# Substitutions in a minibinder against a stress responsive protein

The starting design is a helical minibinder of 75 residues with no reliably predicted position on its target, a stress responsive protein from Actinomycetota. All structures and binding effects described here are computed predictions, not experimental findings.

The target sequence, possibly one domain of the protein: MIKHIVAWNFADEAEGADKATNVALAAKALRELPDKVPGILEFEVITPQDGLDTSFDLALYSVFTDADALSGYAVHPAHLPVVALIKARVTGRSVIDYDPAESA

The starting design: SLLDYMGDPDAFLERLAEFVGLDPDRLVRHMPNMDAEIFLAGVLGLDPDDPRAVRFREEFFPRLRERIEERRRRQ

The predicted pose of the binder on its target:
Amino acid sequence: MIKHIVAWNFADEAEGADKATNVALAAKALRELPDKVPGILEFEVITPQDGLDTSFDLALYSVFTDADALSGYAVHPAHLPVVALIKARVTGRSVIDYDPAESA
Amino acid sequence: SLLDYMGDPDAFLERLAEFVGLDPDRLVRHMPNMDAEIFLAGVLGLDPDDPRAVRFREEFFPRLRERIEERRRRQ
């Protein structure tokens, strides 16, 4: 079991749209992936909520069956266009992958 | 652009590995499940009739697949 946690900050404007529009577009594209990619156990797309603190504009909490499933997801045909869409619109990406069985 | 690396399969794979956030060895382990049309539409953004798309599909992608298979066998 591998957990894959990603967070992004978005440009104020990109691809002819404002930040809010681009965050919504990326979130929608991400939410479509579990129906297309095997080996996903959990896949939570997170946008900031009123009244709660955030340092990021968009985040993903995901869980994969194993490291091979995570690698397959990364290069999966359905995922590649989403990577391109997000990269065109963000100023930064942060990631941490871990096996909860190996955590102290 | 990944189009800039269509002369060298290893350089293309290194750039693609950076693009998706994998190391190159993990990338090649999973690449055999992909076809040229995924790259053309999803990553390169080319219409199927674009001369660059034709060159990618007919000339480069077979070399890329062969190189991926060679690198997988070494794992």
């Amino acid at each position: 079991m591998i957990k894959h946690i990603v967070a992004w900050n978005f440009a104020d404007e990109a691809e002819g749209a404002d930040k809010a529009t681009n965050v919504a577009l990326a979130a929608k594209a991400l939410r479509e992936l579990p129906d297309k990619v095997p080996g996903i156990l959990e896949f939570e797309v997170i946008t900031p909520q009123d009244g709660l603190d955030t340092s990021f504009d968009l985040a993903l909490y995901s869980v994969f069956t194993d490291a091979d499933a995570l690698s397959g997801y990364a290069v999966h045909p359905a995922h590649l266009p989403v990577v391109a869409l997000i990269k065109a619109r963000v100023t930064g990406r942060s990631v941490i992958d871990y096996d909860p069985a190996e955590s102290a | 652009s990944l189009l800039d690396y269509m002369g060298d399969p290893d350089a293309f794979l290194e750039r693609l590995a950076e693009f998706v956030g994998l190391d190159p060895d993990r990338l090649v382990r999973h690449m055999p499940n992909m076809d040229a049309e995924i790259f053309l539409a999803g990553v390169l953004g080319l219409d199927p009739d674009d001369p660059r798309a034709v060159r990618f599909r007919e000339e480069f992608f077979p070399r890329l697949r062969e190189r991926i298979e060679e690198r997988r066998r070494r794992q």

Each mutant is made from the baseline, the best design so far, and compared with it. Substitutions are always in the binder and carry forward only when a mutant becomes the baseline.

## Leu22Asn

Leu22 lies in a binder loop, with no assignable target partner while the pose is uncertain. How does binding respond to asparagine here?

Predicted binding is impaired, and the pose stays uncertain. Asparagine is close to leucine in size but polar, so the loss may reflect a need for a hydrophobic side chain.

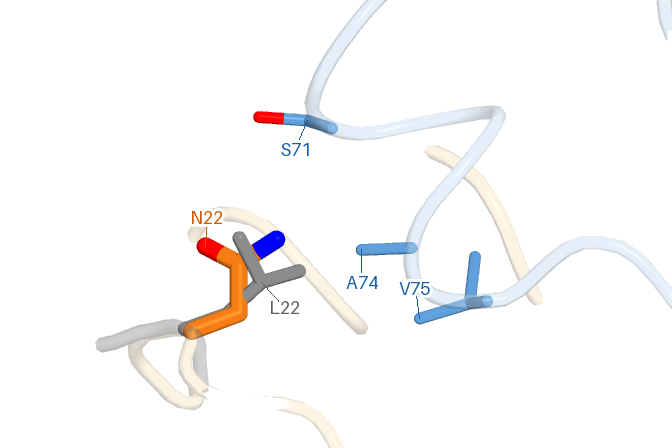
Leu22Asn with target Ser71, Ala74 and Val75, showing the old side chain in gray, the new one in orange and target residues in blue. Dashes in these pictures mark polar contacts in a single prediction; some don't hold up in repeat predictions, and the text doesn't count them.

## His30Trp/Ile38Ala

This mutant enlarges His30 in the binder's second helix and trims Ile38 in its third, neither having a defined contact. Does it outperform the baseline?

No, it is predicted to underperform. No reliable pose emerges, so contacts cannot explain the result.

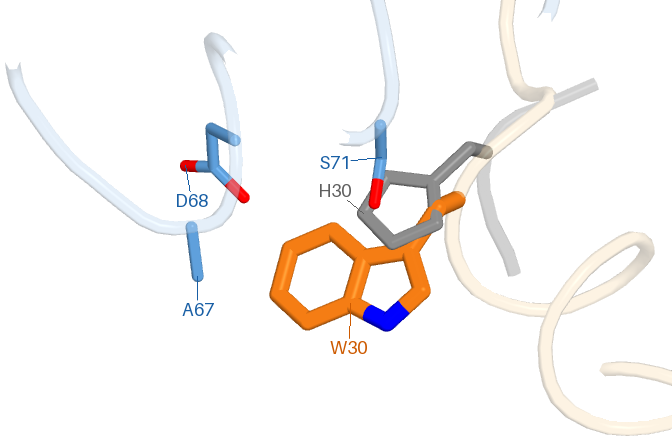
His30Trp with target Ala67, Asp68 and Ser71, the old binder laid onto the new pose.

## Leu27Ser/Arg29Gln

The binder's second helix, still without a settled place on the target, gives up a hydrophobic side chain and a positive charge. What happens to predicted affinity?

It falls, and the placement remains unresolved. Serine offers less nonpolar surface than leucine and favors helices less, but its effect cannot be separated from that of Arg29Gln.

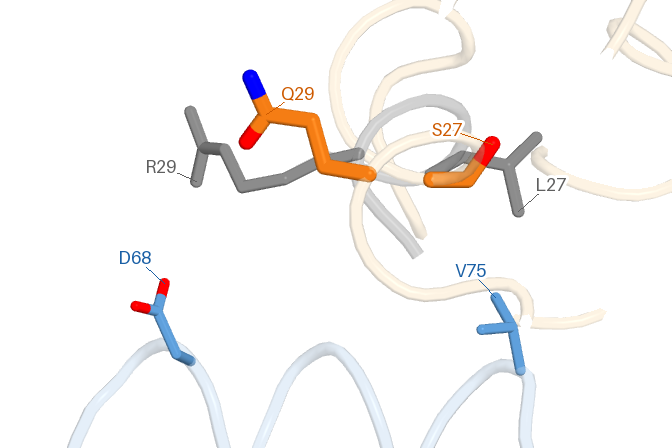
Leu27Ser/Arg29Gln with target Asp68 and Val75.

## Leu22Thr/Arg26Gln

Loop residue Leu22 becomes smaller and more polar, while Arg26 in the second helix loses its charge. Neither has an established partner. Is the association less stable?

Yes, the modelled association is less stable, again without a dependable pose. This agrees with Leu22Asn, although losing the arginine may also matter.

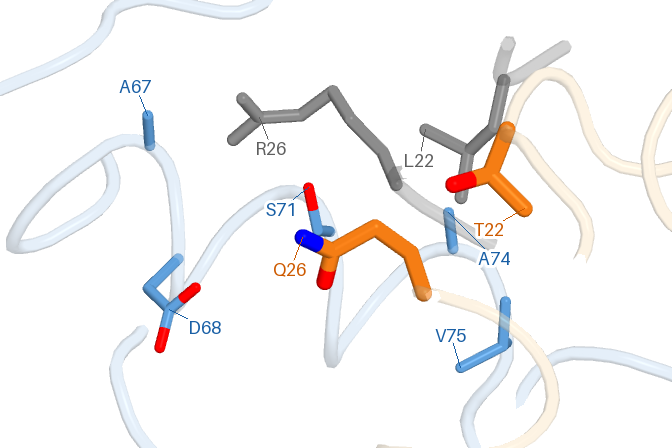
Leu22Thr/Arg26Gln with target Ala67, Asp68, Ser71, Ala74 and Val75.

## Pro24Val/Met31Leu

Pro24 sits in the binder's second helix and Met31 in the following loop, both without defined contacts. Is binding diminished when they become valine and leucine?

No, predicted binding is enhanced, and this mutant becomes the baseline. The binder now has a definite pose, with Leu31 against target Val75 and Val24 making no consistent target contact. Leucine may supply a better hydrophobic fit, or replacing proline may alter the helix usefully; neither substitution is tested alone.

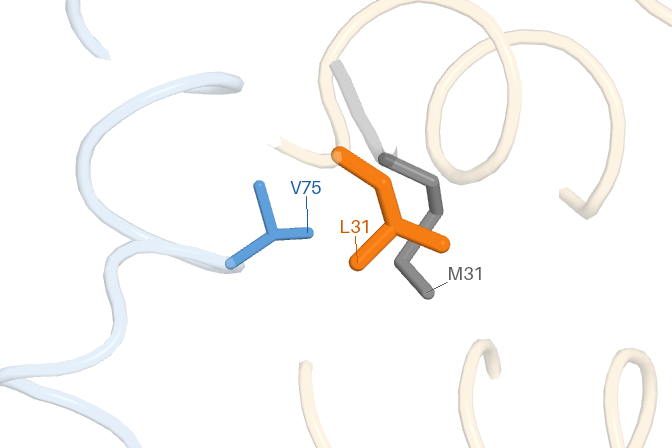
Met31Leu with target Val75.

## Leu22Asn/His30Val

In the new baseline, binder Leu22 rests on target Ser71 and Ala74, and binder His30 on target Asp68 and Ser71. Would asparagine and valine loosen the grip?

Yes, the grip is expected to loosen, and the pose becomes uncertain. Leu22Asn was already unfavorable alone, and a polar amide probably suits the methyl group of target Ala74 poorly. The share due to His30Val is unknown.

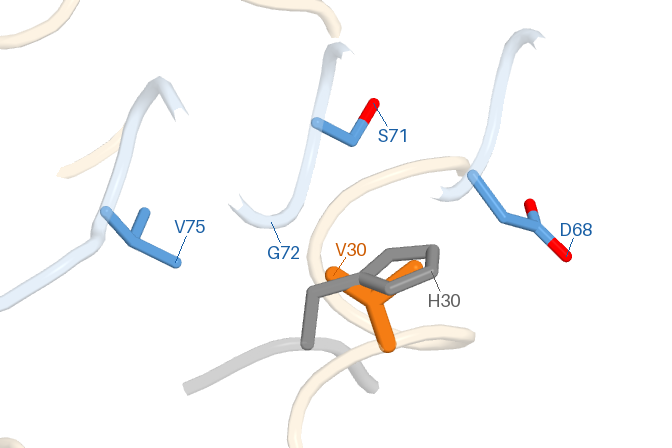
His30Val with target Asp68, Ser71, Gly72 and Val75.

## Gly42Trp/Val43Phe

In the binder's third helix, Gly42 just grazes target Leu80, Pro81 and Ala84, while Val43 lies against target Leu80. What do two large aromatic side chains do to binding?

They impair predicted binding and leave no clear pose. A likely reason is that this helix passes too close to the target to accommodate the added bulk.

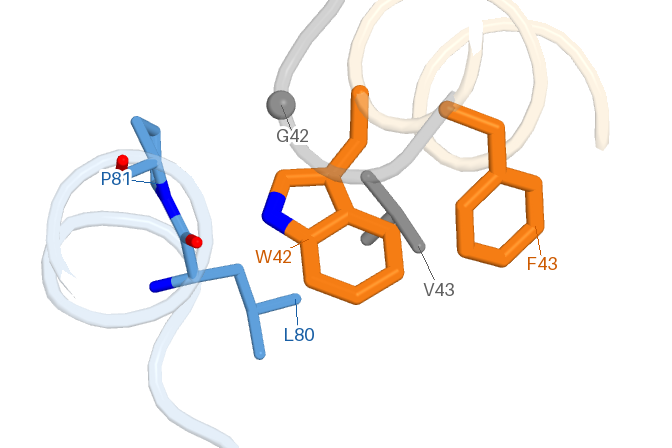
Gly42Trp/Val43Phe with target Leu80 and Pro81.

## Phe19Tyr/Leu22Glu

Phe19, in the binder's first helix, contacts target Val83, Ala84 and Lys87, and binder Leu22 covers target Ser71 and Ala74. Does a mutant with tyrosine and glutamate here beat the baseline?

No, it does worse in the prediction and has no settled position. Both substitutions bring polar groups to largely nonpolar contacts, where shedding water could be costly.

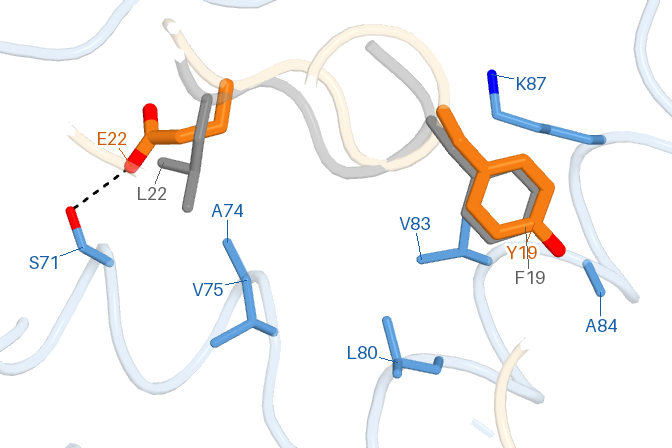
Phe19Tyr/Leu22Glu with target Ser71, Ala74, Val75, Leu80, Val83, Ala84 and Lys87.

## Phe19Glu

Here the only change is a negatively charged side chain in place of the ring that meets target Val83, Ala84 and Lys87. How does predicted affinity change?

It falls, and the binder can no longer be placed reliably. Glutamate could in principle pair with target Lys87, but any such attraction apparently fails to replace the ring's packing.

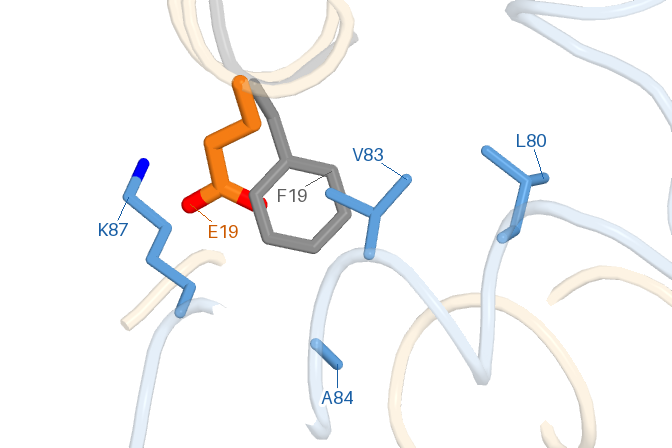
Phe19Glu with target Leu80, Val83, Ala84 and Lys87.

## Phe19Lys

The same ring, lying on target Val83, Ala84 and Lys87, gives way to a flexible, positively charged lysine. Does this destabilize the association?

Yes, the computed association is far less stable, with no trustworthy pose. Repulsion from target Lys87 may add to the lost packing, which would explain why lysine fares worse than glutamate.

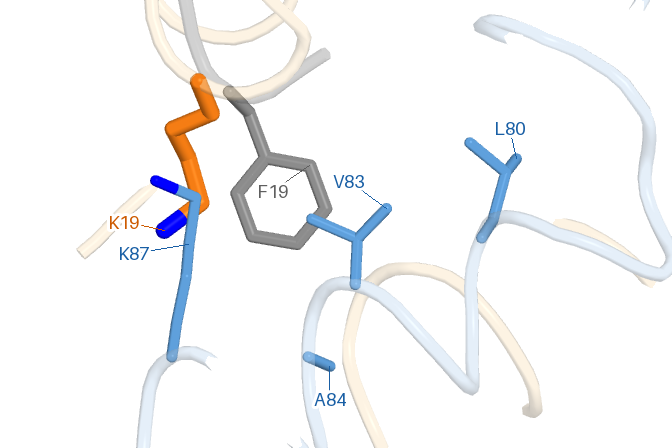
Phe19Lys laid onto the earlier design's pose, with target Leu80, Val83, Ala84 and Lys87.

## Phe19Gln

Glutamine puts a neutral, polar side chain where binder Phe19 touches target Val83, Ala84 and Lys87. Is binding diminished?

Yes, predicted binding is diminished and the pose is again unresolved. Since negative, positive and neutral polar replacements all lose, the common cause is probably removal of the large hydrophobic ring.

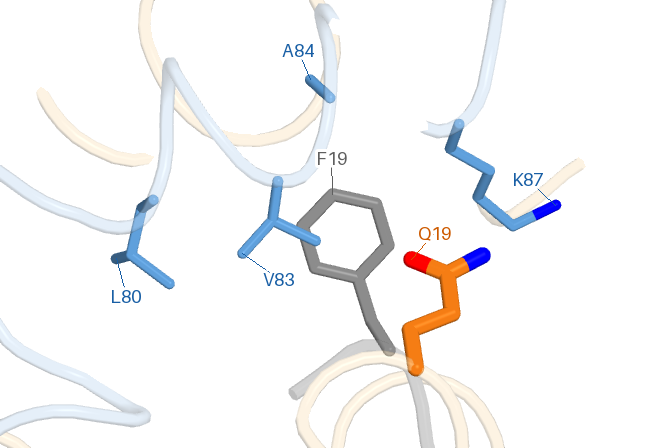
Phe19Gln with target Leu80, Val83, Ala84 and Lys87.

## Phe19Trp/Ile38Gly

Binder Phe19, on target Val83, Ala84 and Lys87, becomes a larger aromatic, while binder Ile38 loses the side chain that touches target Pro77. Would this mutant lose grip?

No, its predicted grip stays about the same, and the baseline is kept. Trp19 meets the same target residues, whereas Gly38 has no persistent contact. Tryptophan seems an acceptable substitute for phenylalanine, although a gain at one position could be masking a loss at the other.

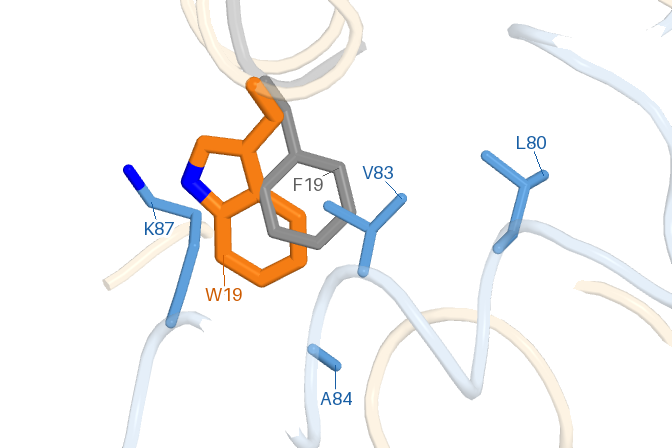
Phe19Trp with target Leu80, Val83, Ala84 and Lys87.

## Val20Ala/Leu27Val

Val20 in the binder's first helix touches target Ala74, and Leu27 in its second touches target Val75. What is the effect of shortening both?

Predicted binding is severely impaired, and the defined pose disappears. Both replacements are still nonpolar, which suggests that reach also matters at one or both positions, whether for meeting the target or for packing the binder's own helices.

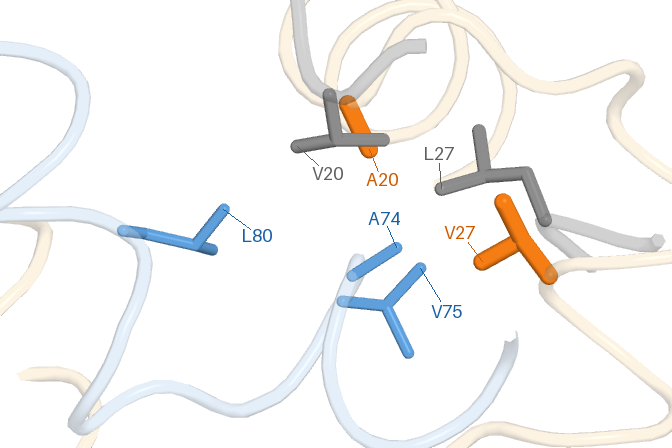
Val20Ala/Leu27Val with target Ala74, Val75 and Leu80.

## Leu16Phe

Leu16, in the binder's first helix, has no lasting contact with the target. Does the phenylalanine mutant outperform the baseline?

Yes, it is predicted to bind better and becomes the baseline. Phe16 reaches target Leu80, so the larger side chain probably fills a hydrophobic gap that leucine leaves open.

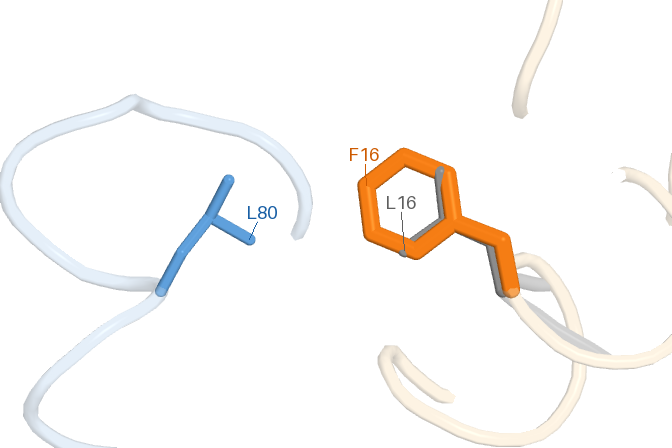
Leu16Phe with target Leu80.

## His30Trp/Met34Phe

Binder His30 lies against target Asp68 and Ser71, and Met34, in a binder loop, spans target Pro77 and Leu80. Where does predicted affinity go with tryptophan and phenylalanine here?

It falls. Trp30 keeps the histidine's partners and adds target Gly72, but Phe34 retains only target Leu80, and binder Pro32 also loses its contact with target Pro77. The loop's poorer fit around that proline may outweigh the added contact, though either substitution could be responsible.

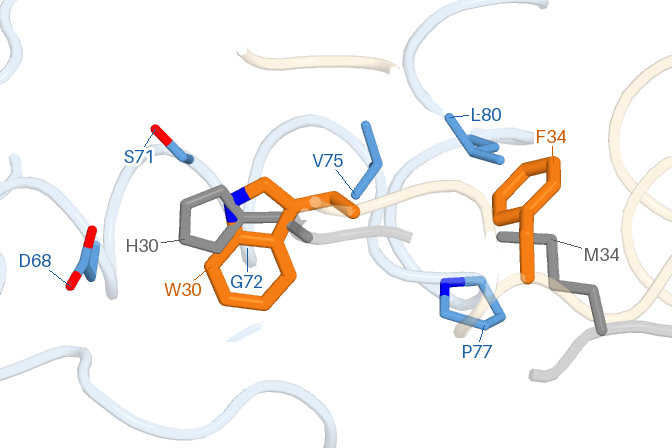
His30Trp/Met34Phe with target Asp68, Ser71, Gly72, Val75, Pro77 and Leu80.

## Leu22Thr/His30Trp

Threonine replaces the leucine on target Ser71 and Ala74, and tryptophan replaces the histidine on target Asp68 and Ser71. Does the complex become less stable?

Yes, it is predicted to be much less stable, and its arrangement becomes uncertain. The previous mutant keeps a pose despite carrying Trp30, which points toward Leu22Thr, or toward the combined disturbance of two residues sharing target Ser71.

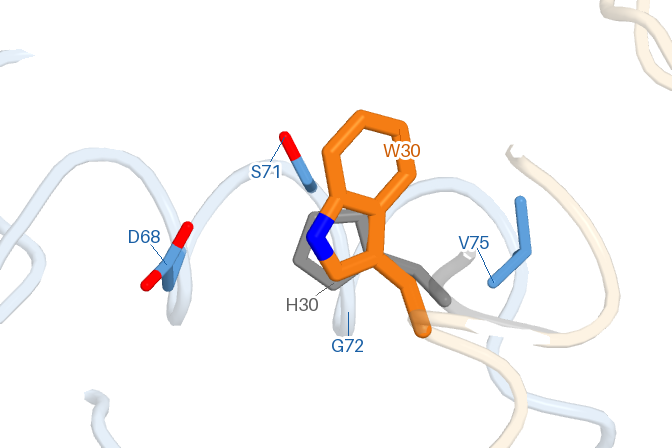
His30Trp with target Asp68, Ser71, Gly72 and Val75.

## Ile38Val

Ile38, in the binder's third helix, leans on target Pro77. Valine keeps the branched shape with one carbon fewer. Is binding diminished?

No, modelled binding is enhanced, and this mutant becomes the baseline. Val38 still touches target Pro77, so the contacts do not explain the gain. The smaller side chain may fit more comfortably; the earlier alanine and glycine came with other substitutions and cannot show whether further trimming helps.

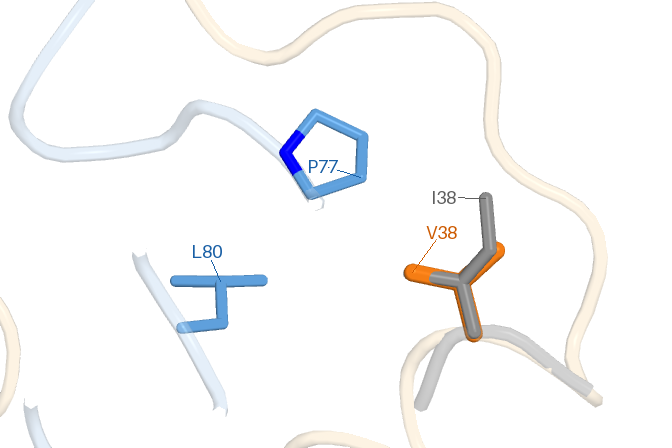
Ile38Val with target Pro77 and Leu80.

## Asp35Pro/Leu40Ile

Neither Asp35, in a binder loop, nor Leu40, in the third helix, is in regular contact with the target. Would proline and isoleucine weaken the binder's hold?

No, its hold is predicted to tighten, and both substitutions enter the baseline. Neither new residue makes a consistent target contact, so the benefit is presumably indirect. Proline may stiffen the loop, or isoleucine may adjust internal packing.

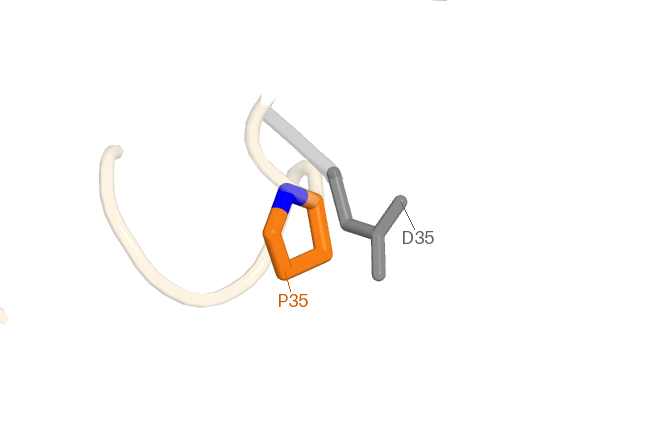
Asp35Pro, with no target residue close enough to be drawn.

## The resulting design

The best design overall is Leu16Phe/Pro24Val/Met31Leu/Asp35Pro/Ile38Val/Leu40Ile. It is predicted to bind far better than the starting design, with a confidently modelled interface.

Its sequence: SLLDYMGDPDAFLERFAEFVGLDVDRLVRHLPNMPAEVFIAGVLGLDPDDPRAVRFREEFFPRLRERIEERRRRQ

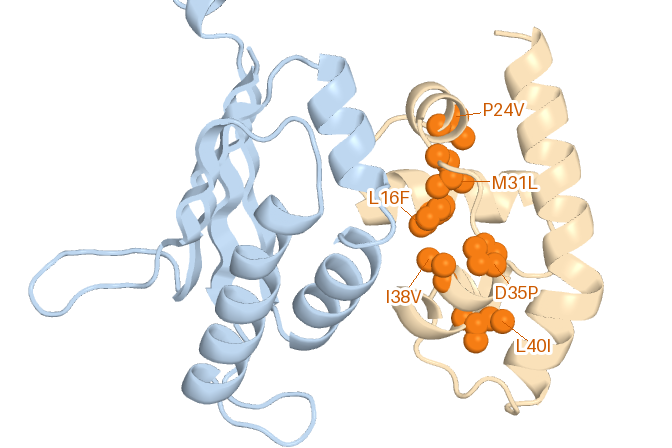
The whole final complex, with the target in pale blue, the binder in pale orange and side chains that differ from the start as orange spheres.

## What this target wants from a binder

The predictions favor close hydrophobic coverage of a mostly helical target surface running from Ala67 to Lys87. Binder position 19 calls for a large hydrophobic ring against target Val83, Ala84 and Lys87: phenylalanine, or possibly tryptophan. Target Leu80 is covered by binder Phe16, Met34 and Val43, with phenylalanine preferred to leucine at 16.

Toward the middle of the site, the favored side chains are nonpolar and moderate in size. Binder Val20 and Leu22 meet target Ala74, binder Leu31 and Pro32 meet target Val75, and binder Pro32, Met34 and Val38 surround the target's loop residue Pro77. Valine is preferred to isoleucine at 38.

The polar end of the site has polar partners. In the final model, binder Arg26 forms a salt bridge with target Asp68 and hydrogen bonds to target Ser71 and the backbone of Ala67, while binder His30 rests on target Asp68 and Ser71. Every mutant replacing either is predicted to bind worse, though neither is changed alone. Binder Val24, Pro35 and Ile40 are worth retaining too, despite having no steady contacts or individually established benefit.

The predictions argue against charged or polar replacements at binder positions 19 and 22, especially lysine at 19. They also disfavor shortening 20 and 27 together, and placing pairs of bulky aromatics at 42 and 43 or at 30 and 34.